Target, a bacterial CBS domain-containing protein: MRIADILRKKGSHVITIQPQKTVWDAIQTLNEHKIGAAVVTDADGRVVGIISERDILQAAAKQRESIKDLSIADIMTTDLIIGVADDRLDYVMGVMTQNRIRHLPVMEKEELVGIVSIGDVVNANVQQTEFENRRLKDYIHGVTR

Starting design, a 63-residue minibinder: EEYVDAEFKGRIYRISREKLRKIAARRAKELGVKEPVDIENEEIAQVAFALFLLRHEKFVALQ

The two are predicted to dock like this:
């Protein structure tokens, strides 16, 4: 199972936001689309970061001043690890857990084609394992006729 | 104050500060945020509320 399988299920529309928007704008965007993170792109469409619930909560925990008006650029994650659609999910899970990454932008031929969360990857792996176990149980126990 | 008043998407919510503290502590742990979230600060409480609405935490809007 590969990243492309997750993206096909979620759809291909990628939610993005510009780095000069405020933290408050980011919260509204995340809530509107019911997502935990958005890809931050510049005016040319280049990926410059990720803004997530974790980034915002962490900023809130560290700040004693107005955080609503901070720019996304001030708090976004910029040390990105990038996935490709053909990456296997077991490999991606290892990379994400080892590097403590909760969200992975996905590129295809330098085009942003999606974002996957660690929850997406974990859920897909659990479903794949349960499917394979059920087929093994059916093979062992029950379909002789 | 026992409550925080917050406006989000044109709706006004009155939110138990104790509920926000419990949710904030839980979310910080789940997200790996080591620093405590100061729910006593009004703006921080409003930001935290809006984030936790994303998680479908149950809050009652006033109007």
């Amino acid at each position: 199972m590969r990243i492309a399988d997750i993206l096909r299920k979620k759809g291909s529309h990628v939610i993005t936001i510009q780095p000069q928007k405020t933290v408050w704008d980011a919260i509204q965007t995340l809530n509107e689309h019911k997502i935990g993170a958005a890809v931050v792109t510049d005016a040319d469409g280049r990926v410059v970061g990720i803004i997530s619930e974790r980034d915002i909560l962490q900023a809130a925990a560290k700040q004693r001043e107005s955080i609503k008006d901070l720019s996304i650029a001030d708090i976004m994650t910029t040390d990105l690890i990038i996935g490709v659609a053909d990456d296997r999910l077991d490999y991606v899970m290892g990379v994400m857990t080892q590097n403590r990454i909760r969200h992975l932008p996905v590129m295809e031929k330098e085009e942003l084609v999606g974002i996957v969360s660690i929850g997406d990857v974990v859920n897909a792996n659990v479903q794949q394992t349960e499917f394979e176990n059920r087929r093994l149980k059916d093979y062992i126990h029950g379909v002789t006729r | 104050e026992e409550y925080v008043d917050a406006e989000f998407k044109g709706r006004i919510y009155r939110i138990s500060r104790e509920k926000l503290r419990k949710i904030a502590a839980r979310r910080a742990k789940e997200l790996g945020v080591k620093e405590p979230v100061d729910i006593e600060n009004e703006e921080i409480a409003q930001v935290a509320f809006a984030l936790f609405l994303l998680r479908h935490e149950k809050f009652v809007a006033l109007q």

The site is largely helical. One target helix presents Trp24, Ile27, Gln28, Leu30 and Asn31, with Lys34 just beyond. Another runs from Glu53 and Arg54 through Leu57 to Ala61 and Lys62, and leads toward Ser66, Ile67 and Lys68. The binder meets this surface with Phe8 on its first strand, two helices and adjoining loops. All structures and outcomes here are computed by structure prediction, and nothing has been measured in a laboratory.

In the first trial, the V33S and Q46Y variant is predicted to engage the target far less strongly than the starting design does. Binder Val33 originally rests against target Leu57 and Gln58, while binder Gln46 hydrogen bonds to target Lys68. The variant finds no reliable placement, so its contacts cannot be read. Serine offers less nonpolar surface and tyrosine adds bulk, but either mutation could be responsible.

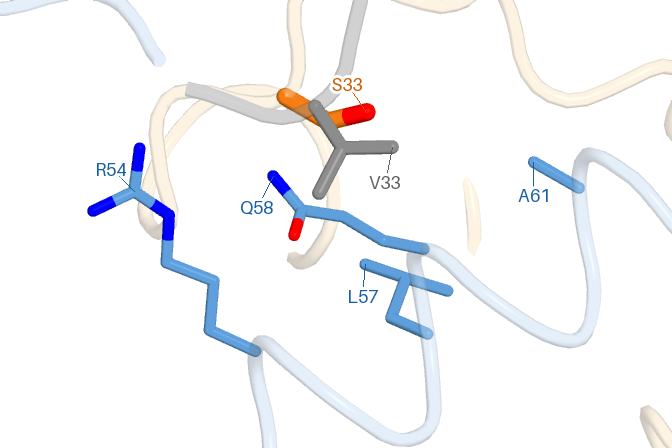
V33S near target Arg54, Leu57, Gln58 and Ala61, with the old side chain gray, the new one orange and target residues blue. In every panel, a dashed line is a polar contact in that particular model; the text goes by what most predictions agree on, which may be fewer bonds.

Together, N41T and L54M reduce predicted binding. Binder Thr41 makes a hydrogen bond to the backbone of target Arg64, which asparagine only grazes. Binder Met54 keeps leucine's packing on target Leu30 and Asn31, but gives up the contact with Lys34 and the backbone hydrogen bond to Asn31. Binder Phe8 also leaves target Ile27. These losses may outweigh the new bond.

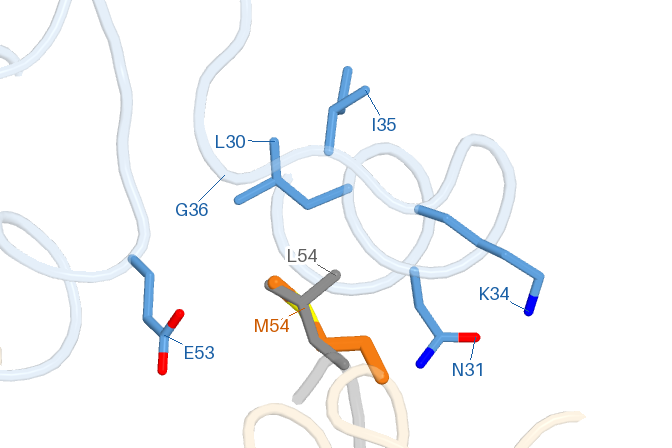
L54M among target Leu30, Asn31, Lys34 and Glu53.

With K9R and E43D, computed binding strength seems lower than for the best design so far, still the starting one. Binder position 9 is marginal as either lysine or arginine. Binder Glu43, however, hydrogen bonds to the backbone of target Ser66, Ile67 and Lys68, whereas Asp43 merely lies against Ser66. Aspartate is one methylene shorter and plausibly cannot reach, although this trial does not separate the two mutations.

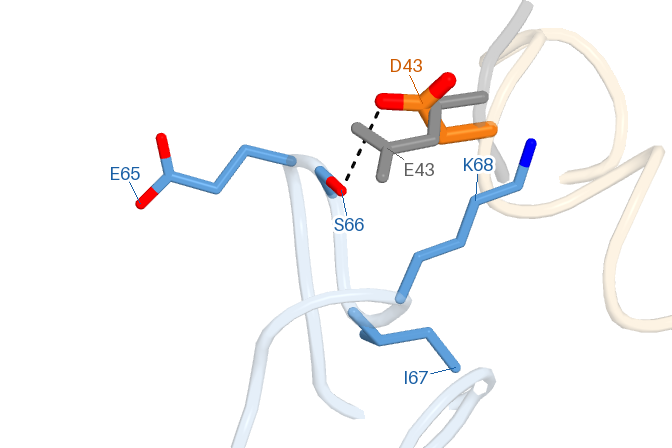
E43D beside target Ser66, Ile67 and Lys68.

L31H is expected to weaken the complex. At the end of the binder's first helix, Leu31 packs against target Glu53 and Arg54 and makes a backbone hydrogen bond to Arg54. Histidine retains all this and adds hydrogen bonds to target Glu53 and Arg102, while binder Phe8 loses target Ile27. The local contacts do not explain the decline. Perhaps the new bonds fail to repay the cost of stripping water from a polar ring.

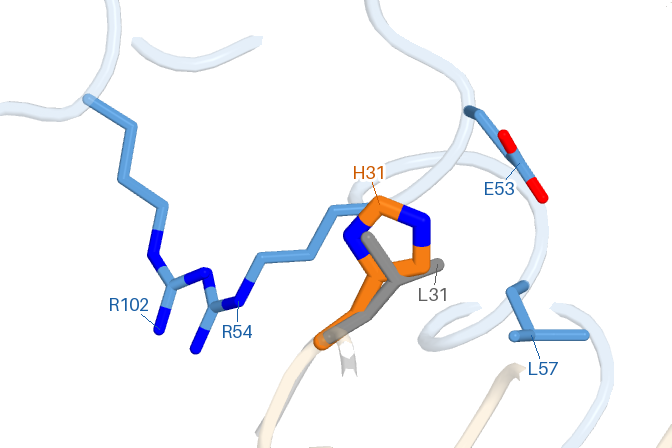
L31H with target Glu53, Arg54, Leu57 and Arg102.

The E35W variant is modelled as engaging the target far less strongly than the best design so far. Binder Glu35, in the loop between the helices, lies along target Ala61 and Lys62, whereas tryptophan holds no lasting contact. Binder Glu43 also loses its bond to the target Ser66 backbone. A flexible acid probably suits the neighborhood of a lysine better than a large, rigid ring does.

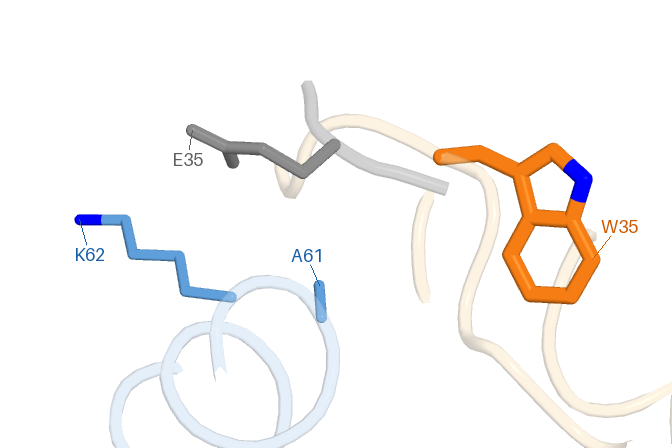
E35W near target Ala61 and Lys62.

In this binder, I44M reduces predicted binding. Ile44, on the binder's second helix, sits against target Ala60, and methionine extends that contact to Gln63 and Ile67. Yet binder Val37 shifts from target Leu57 to Ala60, and binder Glu35 comes away from target Lys62. The longer side chain may gain its reach by unsettling the adjacent loop.

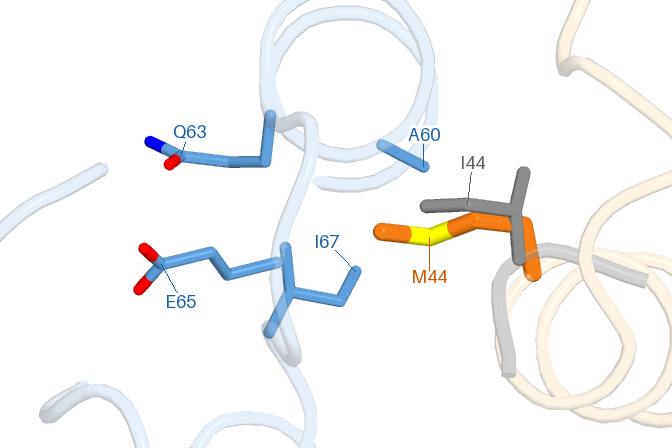
I44M with target Ala60, Gln63, Glu65 and Ile67.

Predicted binding strength for the V37H and L53V variant is far lower than for the best design so far. Binder Val37 starts out against target Leu57 and Ala61, while binder Leu53 only brushes target Asn31. No dependable arrangement of the complex emerges. A polar ring on that nonpolar patch is the likelier cause, but shortening Leu53 could also disturb the binder's helix.

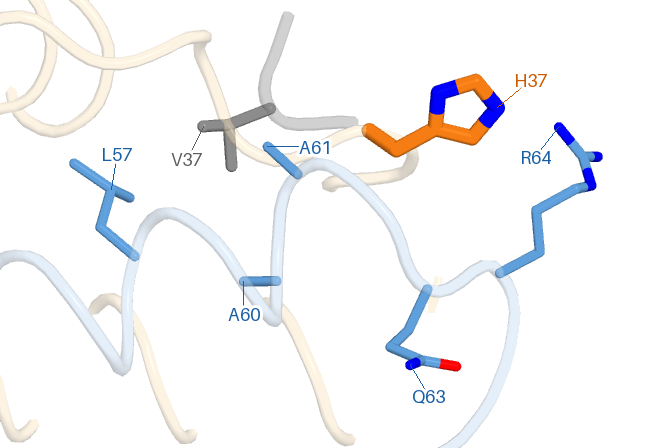
V37H near target Leu57, Ala60, Ala61 and Gln63.

R55P is expected to strengthen the complex. Just past the binder's second helix, Arg55 leans on target Glu53, whereas proline rests on target Asn31. Other contacts adjust: binder Glu35 gains a salt bridge to target Lys62, binder Lys9 reaches target Gln28, and target Ala61 trades binder Val37 for Ile44. Proline restricts the backbone and may steady a favorable position for the whole binder. This variant becomes the best design so far, and Pro55 is carried forward.

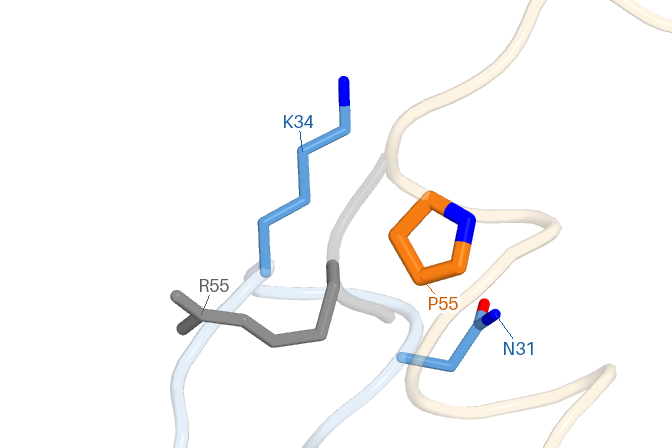
R55P beside target Asn31 and Lys34, with the old binder laid onto the new pose.

The K19F variant is predicted to engage the target less strongly than the best design so far. Neither lysine nor phenylalanine at this position in the binder's first helix keeps contact with the target. Elsewhere, binder Val47 loses target Ile56 and Leu57, and binder Lys9 loses target Gln28. The effect is presumably indirect, perhaps a change in how the binder's helices sit.

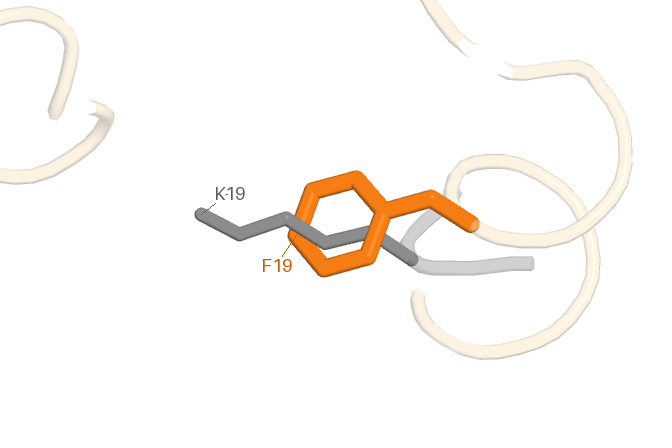
K19F, with no target residue close enough to be drawn.

Q46E does not appreciably alter predicted binding. The hydrogen bond from binder position 46 to target Lys68 becomes a salt bridge, as expected when an amide turns into an acid. Meanwhile the bridge between binder Glu35 and target Lys62 disappears, so gain and loss may cancel. Gln46 stays for now.

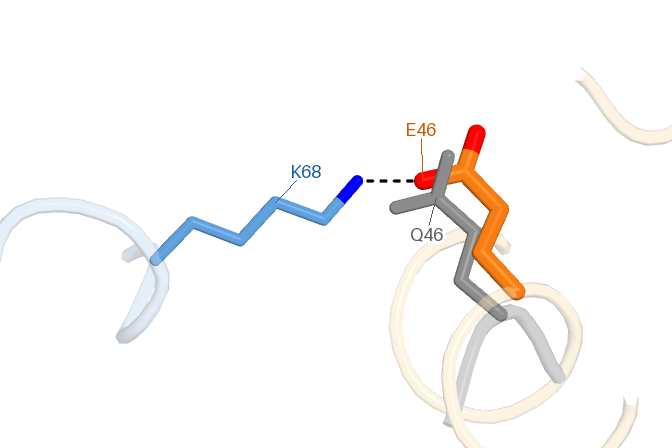
Q46E next to target Lys68.

For the V33T variant, computed binding strength seems far lower than for the best design so far. Threonine has nearly valine's shape and still touches target Leu57 and Gln58, but it replaces a methyl with a hydroxyl. Nearby, binder Glu35 loses target Lys62 altogether. A polar group probably sits badly against the leucine and may dislodge the loop. This result also makes serine a plausible culprit in the first trial.

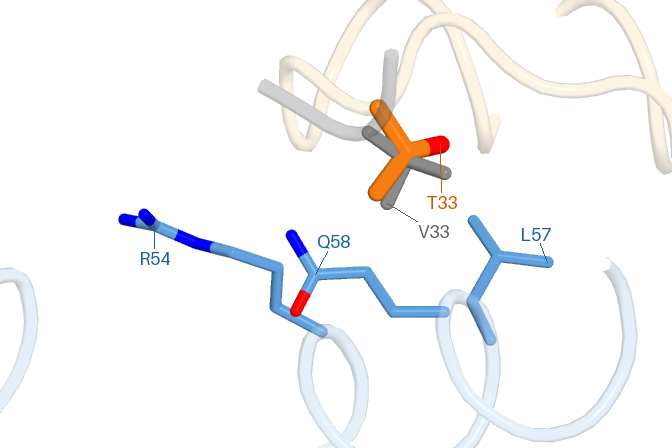
V33T with target Arg54, Leu57 and Gln58.

E35R is expected to weaken the complex greatly. Arginine at binder position 35 still lies along target Ala61 and Lys62, but the salt bridge is gone and a positive charge now neighbors the lysine. Binder Ile44 also loses target Ala61. Taken with the tryptophan result, this suggests that the position favors an acid, and that contact alone is insufficient.

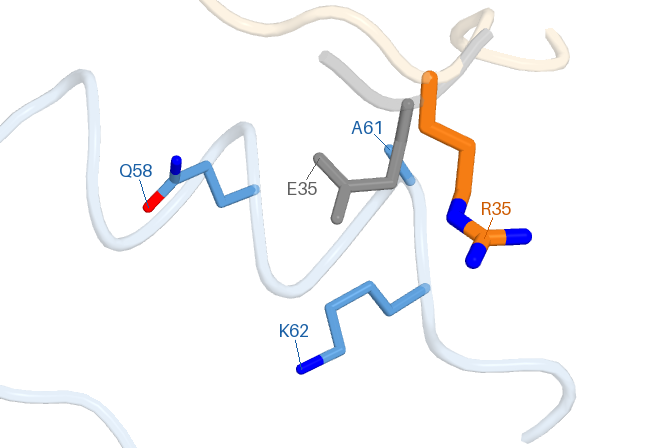
E35R near target Gln58, Ala61 and Lys62.

The Q46M and H56Y variant is predicted to engage the target more strongly than the best design so far. Binder Met46 abandons glutamine's hydrogen bond to target Lys68 and settles against Trp24 and Ile27, nonpolar partners well suited to its flexible thioether. Binder Tyr56 just grazes target Lys34, where histidine by now has no stable contact. Binder Phe8 regains target Ile27, binder Asn41 bonds to target Gln63, and the backbone of binder Pro55 bonds to target Lys34, although the salt bridge to target Lys62 lapses. The contacts point toward methionine, but neither mutation is tested alone. Both are carried forward in the new best design so far.

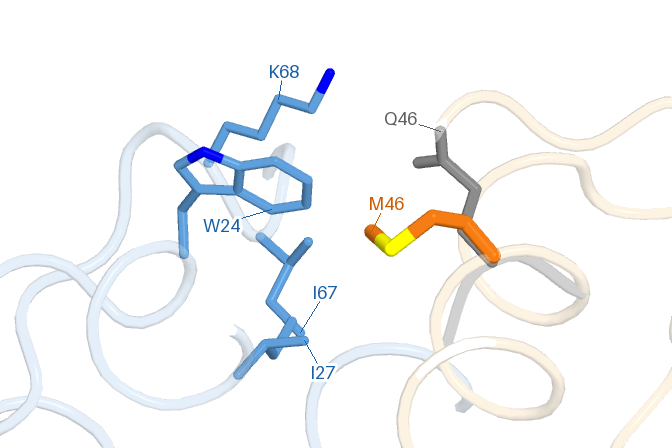
Q46M with target Trp24, Ile27, Ile67 and Lys68.

In combination, E30Q and V37H sharply reduce predicted binding, and the binder has no trustworthy position on the target. Beforehand, binder Glu30 makes a backbone hydrogen bond to target Arg102, and binder Val37 covers target Leu57. Glutamine could in principle keep such a bond, though it removes a charge. Histidine at 37 has now accompanied two steep declines, which casts suspicion on it without isolating its effect.

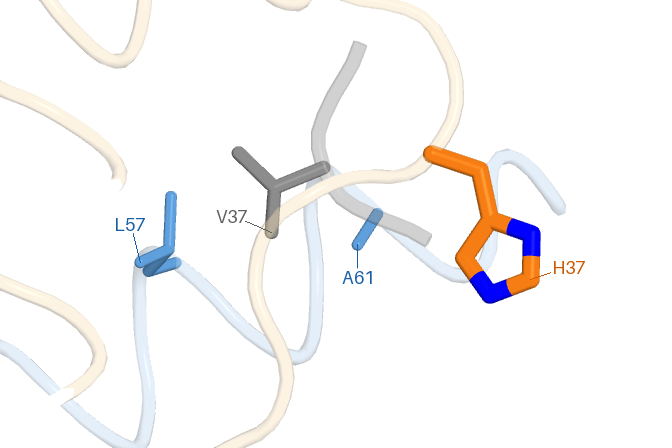
V37H near target Leu57 and Ala61, with the variant laid onto the earlier design's pose.

Modelled binding strength for the L31R and V33T variant is far lower than for the best design so far, again with no settled complex. Binder Leu31 had been lying against target Glu53, Arg54 and Arg102, and binder Val33 against target Leu57 and Gln58. A new arginine might be repelled by the two target arginines, but V33T alone is already very costly, so the share due to L31R is unknown.

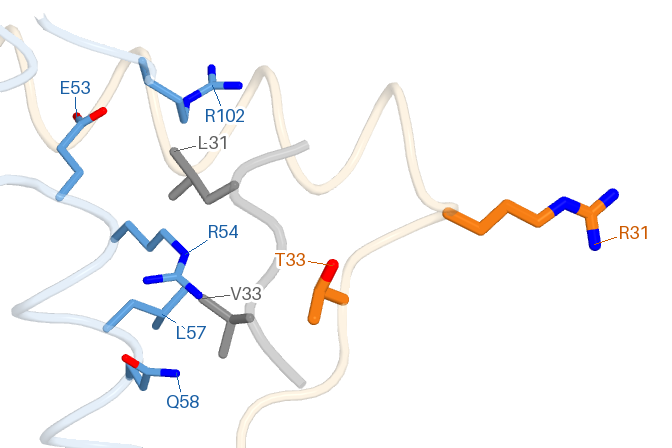
L31R and V33T near target Glu53, Arg54, Leu57 and Arg102, with the variant laid onto the earlier design's pose.

P36A is expected to leave the strength of the complex about unchanged. Proline and alanine at this binder loop position both merely skim target Ala61. The hydrogen bond from binder Asn41 to target Gln63 is lost at no evident cost, suggesting that neither it nor the proline ring is essential. Pro36 is retained.

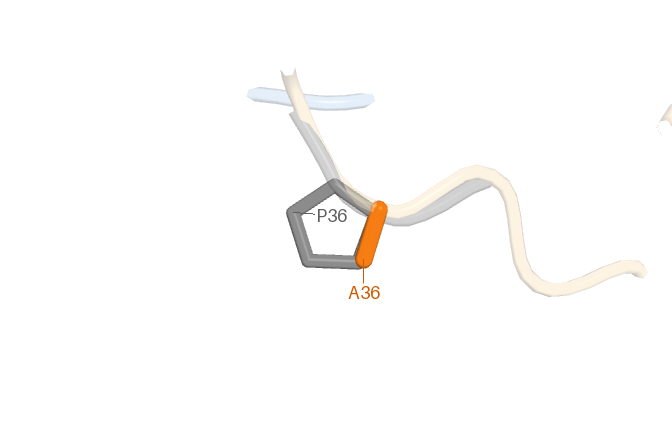
P36A, with no target residue close enough to be drawn.

The best design overall carries Q46M, R55P and H56Y, and is predicted to bind far better than the starting design: EEYVDAEFKGRIYRISREKLRKIAARRAKELGVKEPVDIENEEIAMVAFALFLLPYEKFVALQ

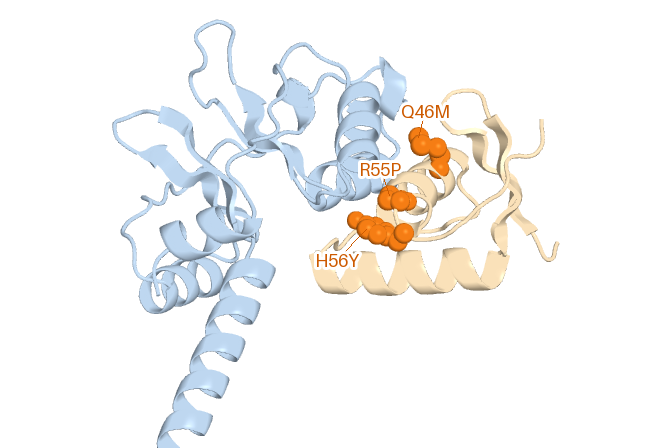
The final complex, with the target pale blue, the binder pale orange and the side chains that differ from the start as orange spheres.

The predictions favor a binder that covers this target's nonpolar patches with nonpolar side chains. Binder Phe8 and Met46 share target Trp24 and Ile27, and binder Leu51 spans target Ile27, Leu30 and Ile56. Binder Val33, Val37, Val47 and Phe52 surround target Leu57, with binder Ile44 on target Ala60 and Ala61. Valine at binder position 33 is especially sensitive, since even threonine is strongly disfavored. Leucine is preferred to histidine at 31, and isoleucine to methionine at 44.

Around this core, the predictions favor glutamate at binder position 35 beside target Lys62 and, less certainly, glutamate at 43 to reach target Ser66 and Ile67. Binder Arg27 pairs with target Glu53 but is untested. Proline is favored at binder position 55, against target Asn31 and Lys34, while methionine at 46 and tyrosine at 56 are supported only as a pair. The changes to avoid are polar groups against target Leu57, and a bulky ring or positive charge at binder position 35. An extra hydrogen bond or a longer reach is not in itself enough to improve predicted binding.